User: The target is a bacterial SWIM zinc finger family protein, possibly just one domain: MDLMTFIGKSSEANIGKAIREFSFRPPRVEIVEERENLVKAYVSTSEGGNFAVMLSEDTASCGCRDNFQKGEICKHILVLVFHLIKERNP

The starting antibody Fv is: VH: QVQLVESGGGVVQPGRSLRLSCAASGFTVSKDAMHWVRQAPGKGLEWVALIFFIESLKYYSDSVKGRFTISRDNSKNTLYLQLKSLRPDDTAVYYCVGPDFGPNGRLLDHWGQGTLVTVSS VL: DIQMTQSPSSLSASIGDRVTITCRASRHIGKFLNWYQHKPGRAPKLLIYETSRLAAGVPSRFSGSGSGTDFTFTISSLQPEDFATYYCQQYMDPALAFGGGTKVDIK

Modelled complex:
């Protein structure tokens, strides 16, 4: 799974929202399932809520308005993507 | 214990280039967000640039876009700021700032001592 | 970039005074605003984050309020150690911005 693909599909506004989530109170990411081409997690951010997020190969889903209603790569998907990339950095 | 040590400042003529370095210890720069902030003589603080732990995510103030480049060398745990096309109003003390995350950091809460850049003819 | 207009640029006050500093953003920044204290020869110190949340170890005489574009920082009773320059700073965008600063001097 190429995590950079999800960033490339994202708007600058949503990338900015995700970066901001790492500033003072780190986002909570609870990995439920992690496989080579599948990640399922719950993501909580500073605005509250606990959203189910799924990454599957080159697709992503979240129950928030920005993803569910608008089809965007939302900040919750990006928080999960950022969390996974940070863990992989040396 | 977080330590940030800036170097590379000096006196240069307008239009010239300079590279600033920031040697970091007590944390890993590649796992964090790092900033440059500057303060011109007698002026307030001005944020300059950010590099996120995703290296391609770099951000600049409008005053330096296209002239300055933030980067890092992970093997040396070192942050850089490349300053090109320098102007007299770039004269300032430049601070390395970070880490932003985790138990060792919060946004703009860890600062080095600074390095002075003077741009004059 | 989001511009932060801070006022006043300086003020003189006596120990025990109530000090109020304002900051205005050029665009709506929600609650994503911090306040820093800066003393000569020292690093800036975070006092308040997310508009109104006190950083760990910061005395309760410091407070912040506001939302959107208009923000206020208050010292309820000025102490000798509070003579410093204060900055607001937005983090709505990854391209951060400080206000111009407010120098608080002894009267």

How does it sit?

Expert: Every structure and outcome here is computed, and none is measured. Numbering runs sequentially along each chain. Heavy-chain CDR-H2 covers a hydrophobic patch on the target's helices, including I19, F22 and F82. CDR-H3 and the light chain surround target loop residue F24, while the light chain also meets target R20 and R25.

User: Would light-chain Y to D at position 91 be a gain or a loss for binding?

Expert: A predicted loss. This CDR-L3 tyrosine rests against target R20, S23 and F24. Aspartate keeps only F24 and forms a salt bridge with target R25, which apparently cannot replace the ring's broad contact.

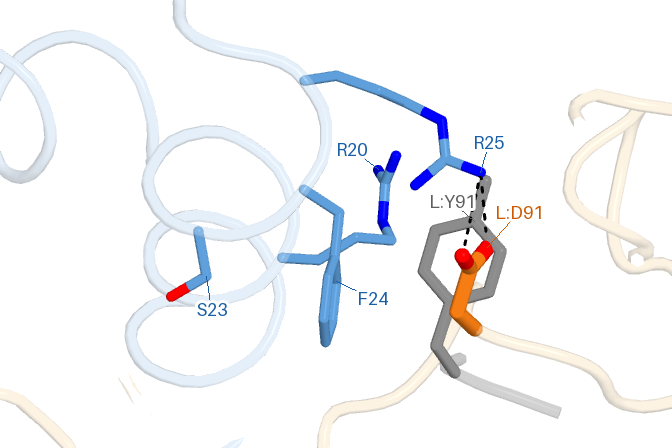
Light-chain Y to D at position 91 near target R20, S23, F24 and R25, with the old side chain gray, the new orange and target residues blue. Here and below, any dashes link polar atoms that lie close in one sampled model; some don't hold up in repeat predictions, and the text doesn't count them.

User: Does heavy-chain Y to N at position 59 improve binding?

Expert: No, predicted binding is worse. Asparagine loses the tyrosine's contact with target I19, probably being too short and polar, and several contacts with target F24 also disappear.

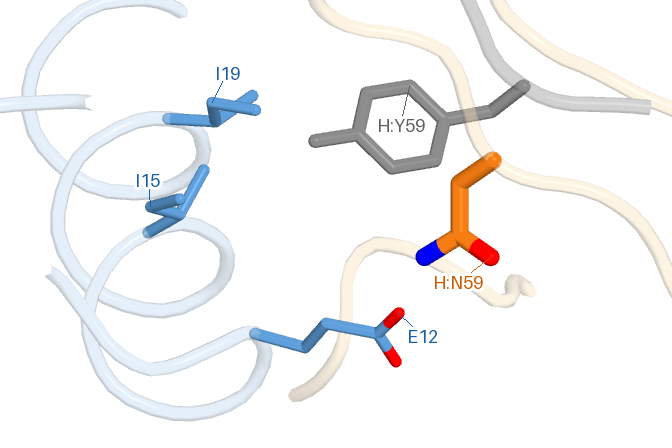
Heavy-chain Y to N at position 59, with target E12, I15 and I19.

User: In a word or two, what follows from heavy-chain S to G at position 56 with light-chain F to R at position 32?

Expert: Steep decline, as modelled. Glycine gives up a faint contact with target M4. In CDR-L1, arginine trades packing against target R20 for a salt bridge with target E47, but lies near the like-charged target K17. Losing the ring may matter most, though this pair cannot establish that.

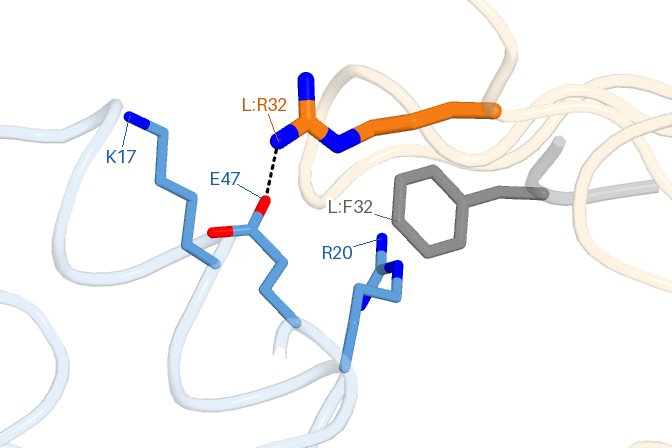
Light-chain F to R at position 32, with target K17, R20 and E47.

User: Tell me whether heavy-chain S to W at position 30 and F to V at position 53, plus light-chain N to K at position 34, affect binding.

Expert: They seem to: predicted binding weakens. Tryptophan gains a hydrogen bond to the target's N89 backbone, and lysine still touches target F24. Valine keeps target F22 but loses F82 and K86, a plausible cost.

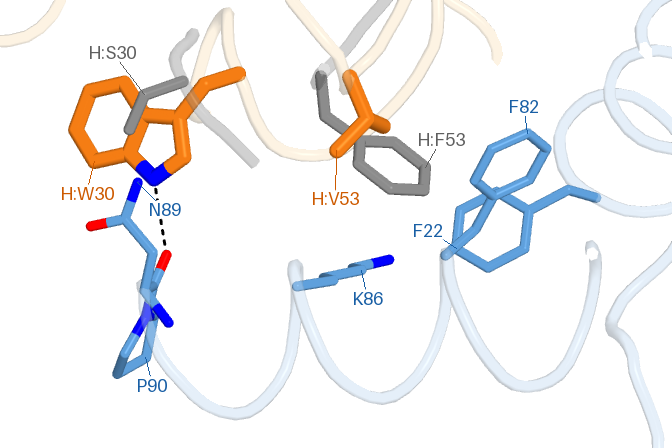
Heavy-chain F to V at position 53 and S to W at position 30, with target F22, F82, K86 and N89.

User: Gain or loss for heavy-chain L to M at position 57, D to Y at position 100 and F to I at position 101?

Expert: A computed loss. Methionine exchanges target I15 for I19 while keeping F82, isoleucine loses target F22, and position 100 has no stable contact either way. The cause remains unassigned.

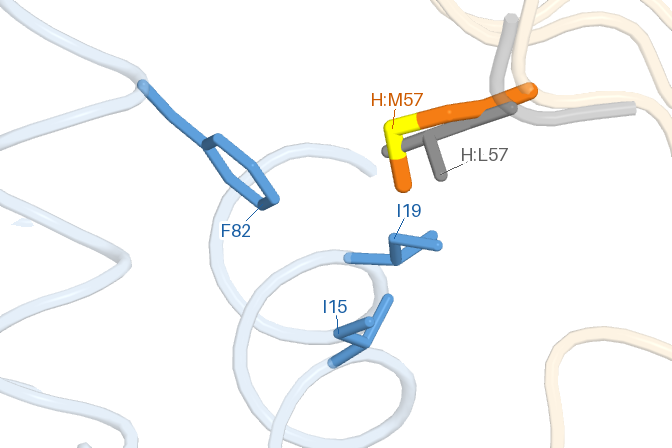
Heavy-chain L to M at position 57, with target I15, I19 and F82.

User: Does heavy-chain D to E at position 100 with light-chain F to I at position 32 help?

Expert: No, binding is expected to weaken. Isoleucine still meets target R20, and neither acid holds a target contact. Light-chain Y49 loses target F24, but the contacts offer no clear explanation.

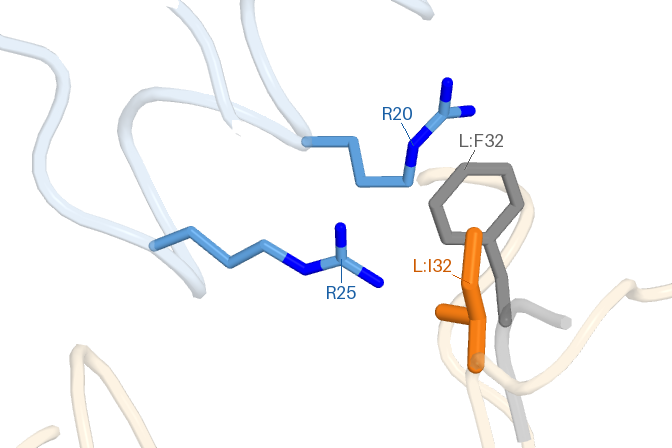
Light-chain F to I at position 32, with target R20 and R25.

User: Briefly, what is the effect of heavy-chain L to H at position 107?

Expert: Essentially none is predicted. This CDR-H3 position loses its packing and backbone hydrogen bond with target S23. Histidine still lies against target F24 and bonds to its backbone, perhaps compensating.

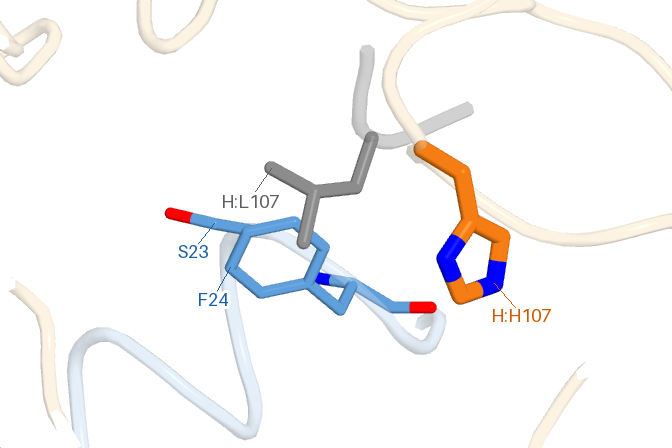
Heavy-chain L to H at position 107, with target S23 and F24.

User: Does light-chain F to Y at position 32 affect binding?

Expert: It seems to: predicted binding improves, and this variant becomes the parent. Both rings lie against target R20. The hydroxyl may suit the polar surroundings, but no new contact explains the gain.

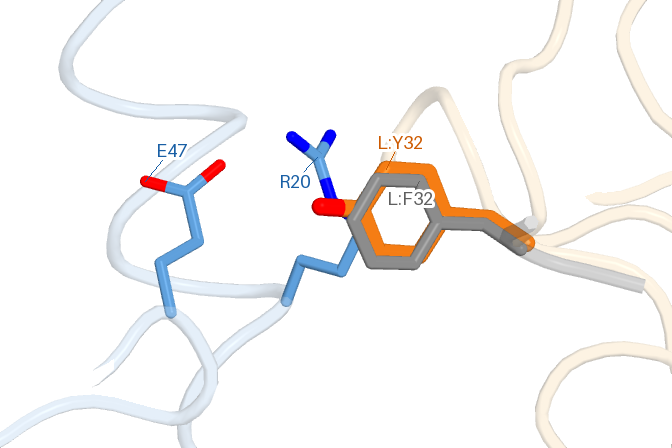
Light-chain F to Y at position 32, with target R20 and E47.

User: Would heavy-chain F to D at position 101 be a gain or a loss?

Expert: Neither, by prediction. Contacts with target F22 and K86 vanish, suggesting that this ring contributes little here.

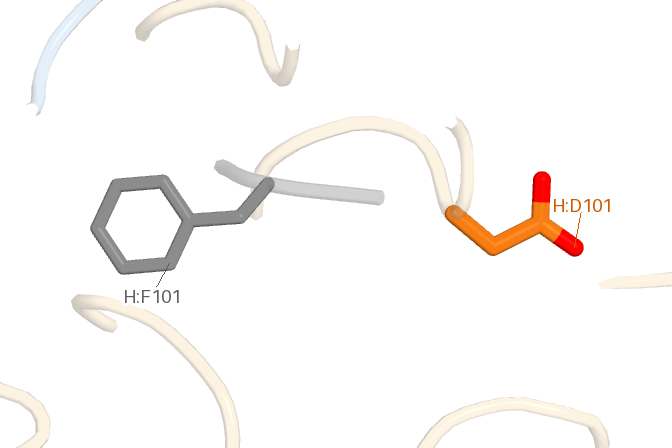
Heavy-chain F to D at position 101, with the old binder laid onto the new pose and no target residue close enough to draw.

User: Does light-chain Y to K at position 32 improve binding?

Expert: No, modelled binding is far worse. Lysine loses target R20, and contacts with target S23 and F24 fall away elsewhere. A flat ring probably suits the arginine better than another positive charge does.

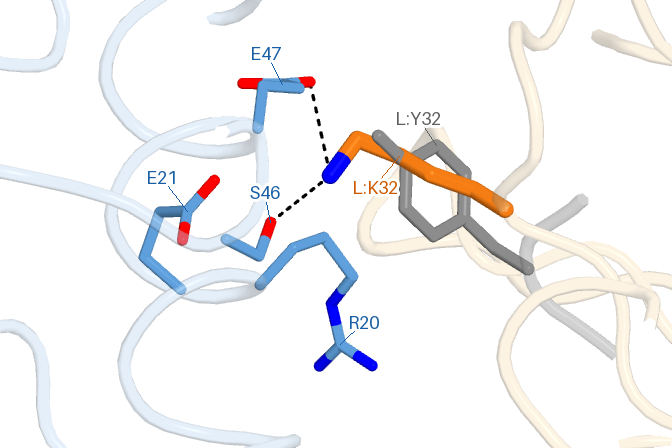
Light-chain Y to K at position 32, with target R20, E21, S46 and E47.

User: Sum up heavy-chain F to T at position 52, F to I at position 101 and R to K at position 106.

Expert: A large predicted decline. Threonine only grazes target I19, where phenylalanine covers I19, F22 and F82. Isoleucine keeps target F22 but loses K86, and lysine hardly reaches target F24. Uncovering the hydrophobic patch is a likely contributor.

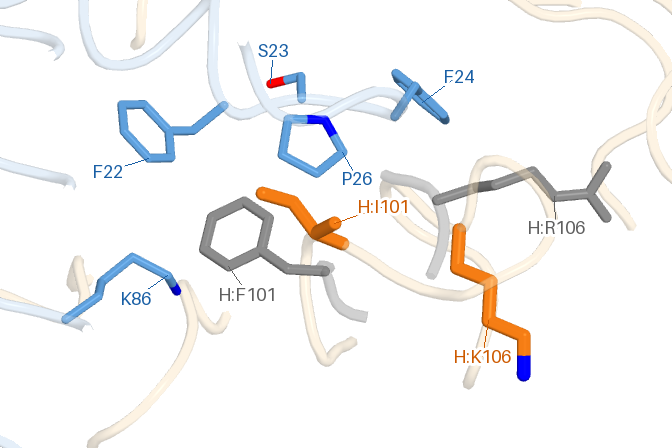
Heavy-chain R to K at position 106 and F to I at position 101, with target F22, F24 and K86.

User: Tell me whether heavy-chain I to L at position 54 and F to I at position 101 matter.

Expert: They seem to: computed binding weakens. Leucine keeps target M4 but loses I7, F82 and I85, while position 101 loses its contacts. Since aspartate is tolerated at 101, leucine's different branching is the likelier cause.

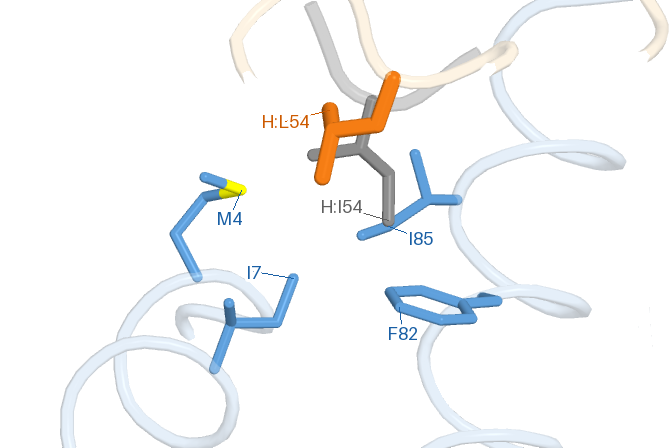
Heavy-chain I to L at position 54, with target M4, I7, F82 and I85.

User: Gain or loss for heavy-chain K to D at position 31 and Y to F at position 59, plus light-chain R to P at position 53?

Expert: An expected loss. Aspartate keeps the backbone bond to target K86 but loses N89. Phenylalanine keeps target I19 and adds E12. Proline removes a like-charge pairing with target R25, but also the packing against it. No single replacement can be blamed.

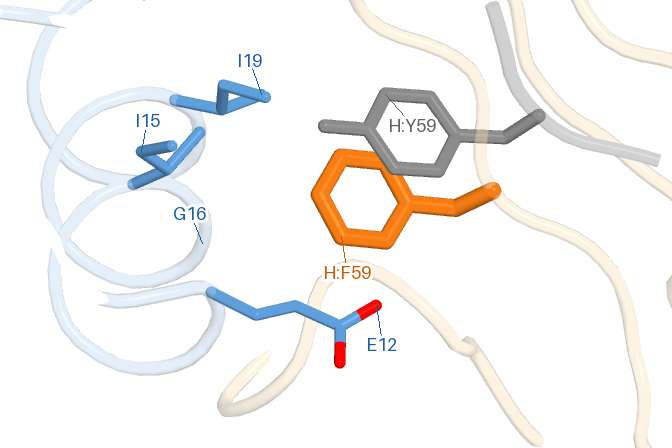
Heavy-chain Y to F at position 59, with target E12, I15, G16 and I19.

User: Does heavy-chain I to V at position 54 with light-chain M to F at position 92 help?

Expert: Yes, predicted binding rises, making this the parent. Valine, beta-branched like isoleucine, loses target I7 but retains M4, F82 and I85. Phenylalanine keeps the backbone bond to target R20 and adds packing against it. Either replacement could drive the gain.

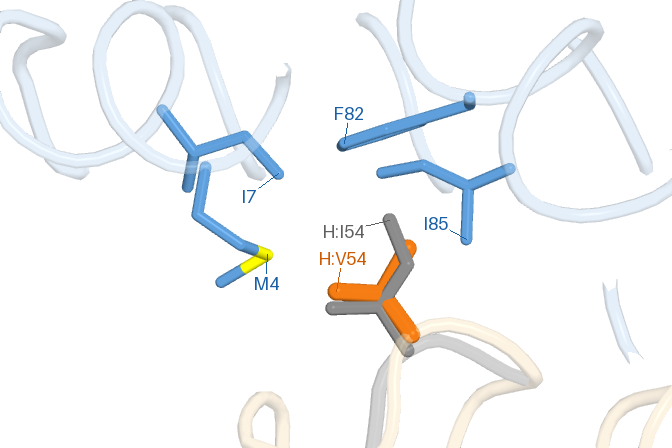
Heavy-chain I to V at position 54, with target M4, I7, F82 and I85.

User: Briefly, what comes of heavy-chain F to W at position 52, S to A at position 56 and F to I at position 101?

Expert: Little predicted change. Tryptophan covers the same target I19, F22 and F82, suggesting room for a larger ring. Alanine, like serine, brushes target M4, and position 101 loosens its contact with target F22.

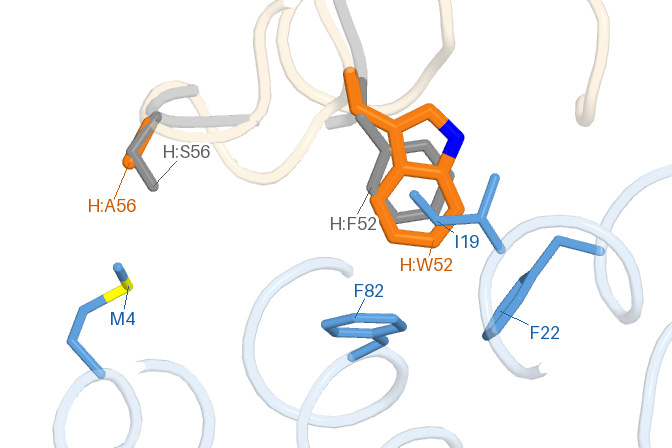
Heavy-chain F to W at position 52 and S to A at position 56, with target M4, I19, F22 and F82.

User: Do heavy-chain F to Y at position 52, F to L at position 53 and Y to Q at position 59 affect binding?

Expert: They seem to: predicted binding weakens sharply. The parent's three rings cover target I19, F22, F82 and K86. The variant has no reliable modelled placement, so its contacts cannot explain the result.

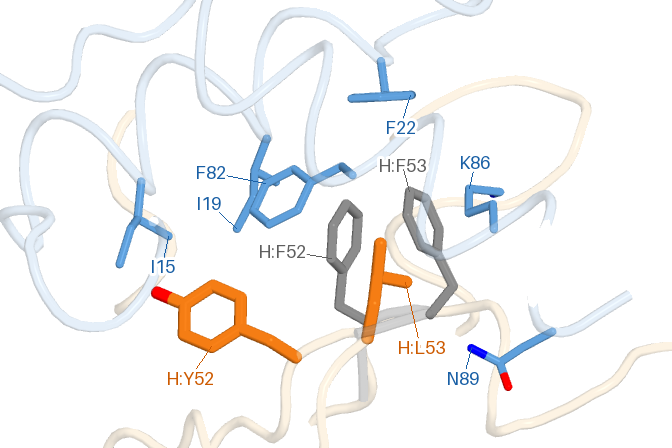
Heavy-chain F to L at position 53 and F to Y at position 52, with target I19, F22, F82 and K86.

User: Gain or loss for heavy-chain D to N at position 32, G to D at position 105 and L to I at position 107?

Expert: A predicted gain, and all three carry forward. Two previously uninvolved positions now meet the target: asparagine grazes K86 and aspartate touches P26. Isoleucine retains target F24, while heavy-chain F101 gains target F24 and R25. Fuller coverage of that loop may help, though no replacement is isolated.

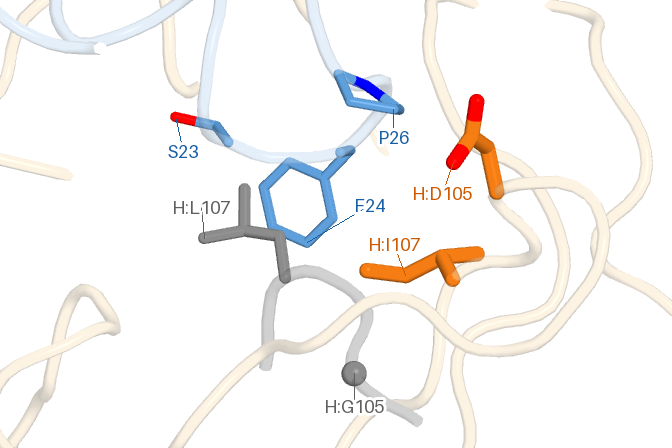
Heavy-chain L to I at position 107 and G to D at position 105, with target S23, F24 and P26 and the old binder laid onto the new pose.

User: Which design is best overall?

Expert: That latest variant, predicted to bind far better than the start, with a confidently modelled interface. It carries heavy-chain N32, V54, D105 and I107, and light-chain Y32 and F92.

Its sequence is: VH: QVQLVESGGGVVQPGRSLRLSCAASGFTVSKNAMHWVRQAPGKGLEWVALIFFVESLKYYSDSVKGRFTISRDNSKNTLYLQLKSLRPDDTAVYYCVGPDFGPNDRILDHWGQGTLVTVSS VL: DIQMTQSPSSLSASIGDRVTITCRASRHIGKYLNWYQHKPGRAPKLLIYETSRLAAGVPSRFSGSGSGTDFTFTISSLQPEDFATYYCQQYFDPALAFGGGTKVDIK

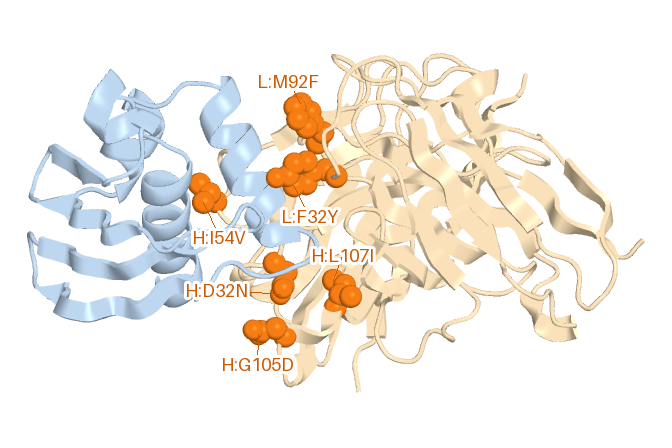
The final complex, with the target pale blue, the binder pale orange and side chains that differ from the start as orange spheres.

User: What does this target want from a binder?

Expert: The predictions favor hydrophobic cover over target I19, F22 and F82: heavy-chain F or W at 52, rings at 53 and 59, and a beta-branched residue at 54. At target R20 they favor light-chain aromatics, Y32 and possibly F92. Target F24 is enclosed by heavy-chain I107 and light-chain N34, L46, Y49 and Y91. Light-chain E50 pairs with target R25, and heavy-chain S30 and K31 hydrogen-bond to the target's tail.

They disfavor positive charge at light-chain 32, and small polar replacements at light-chain 91 or heavy-chain 59. Neither variant that trades a ring for a salt bridge is predicted to benefit.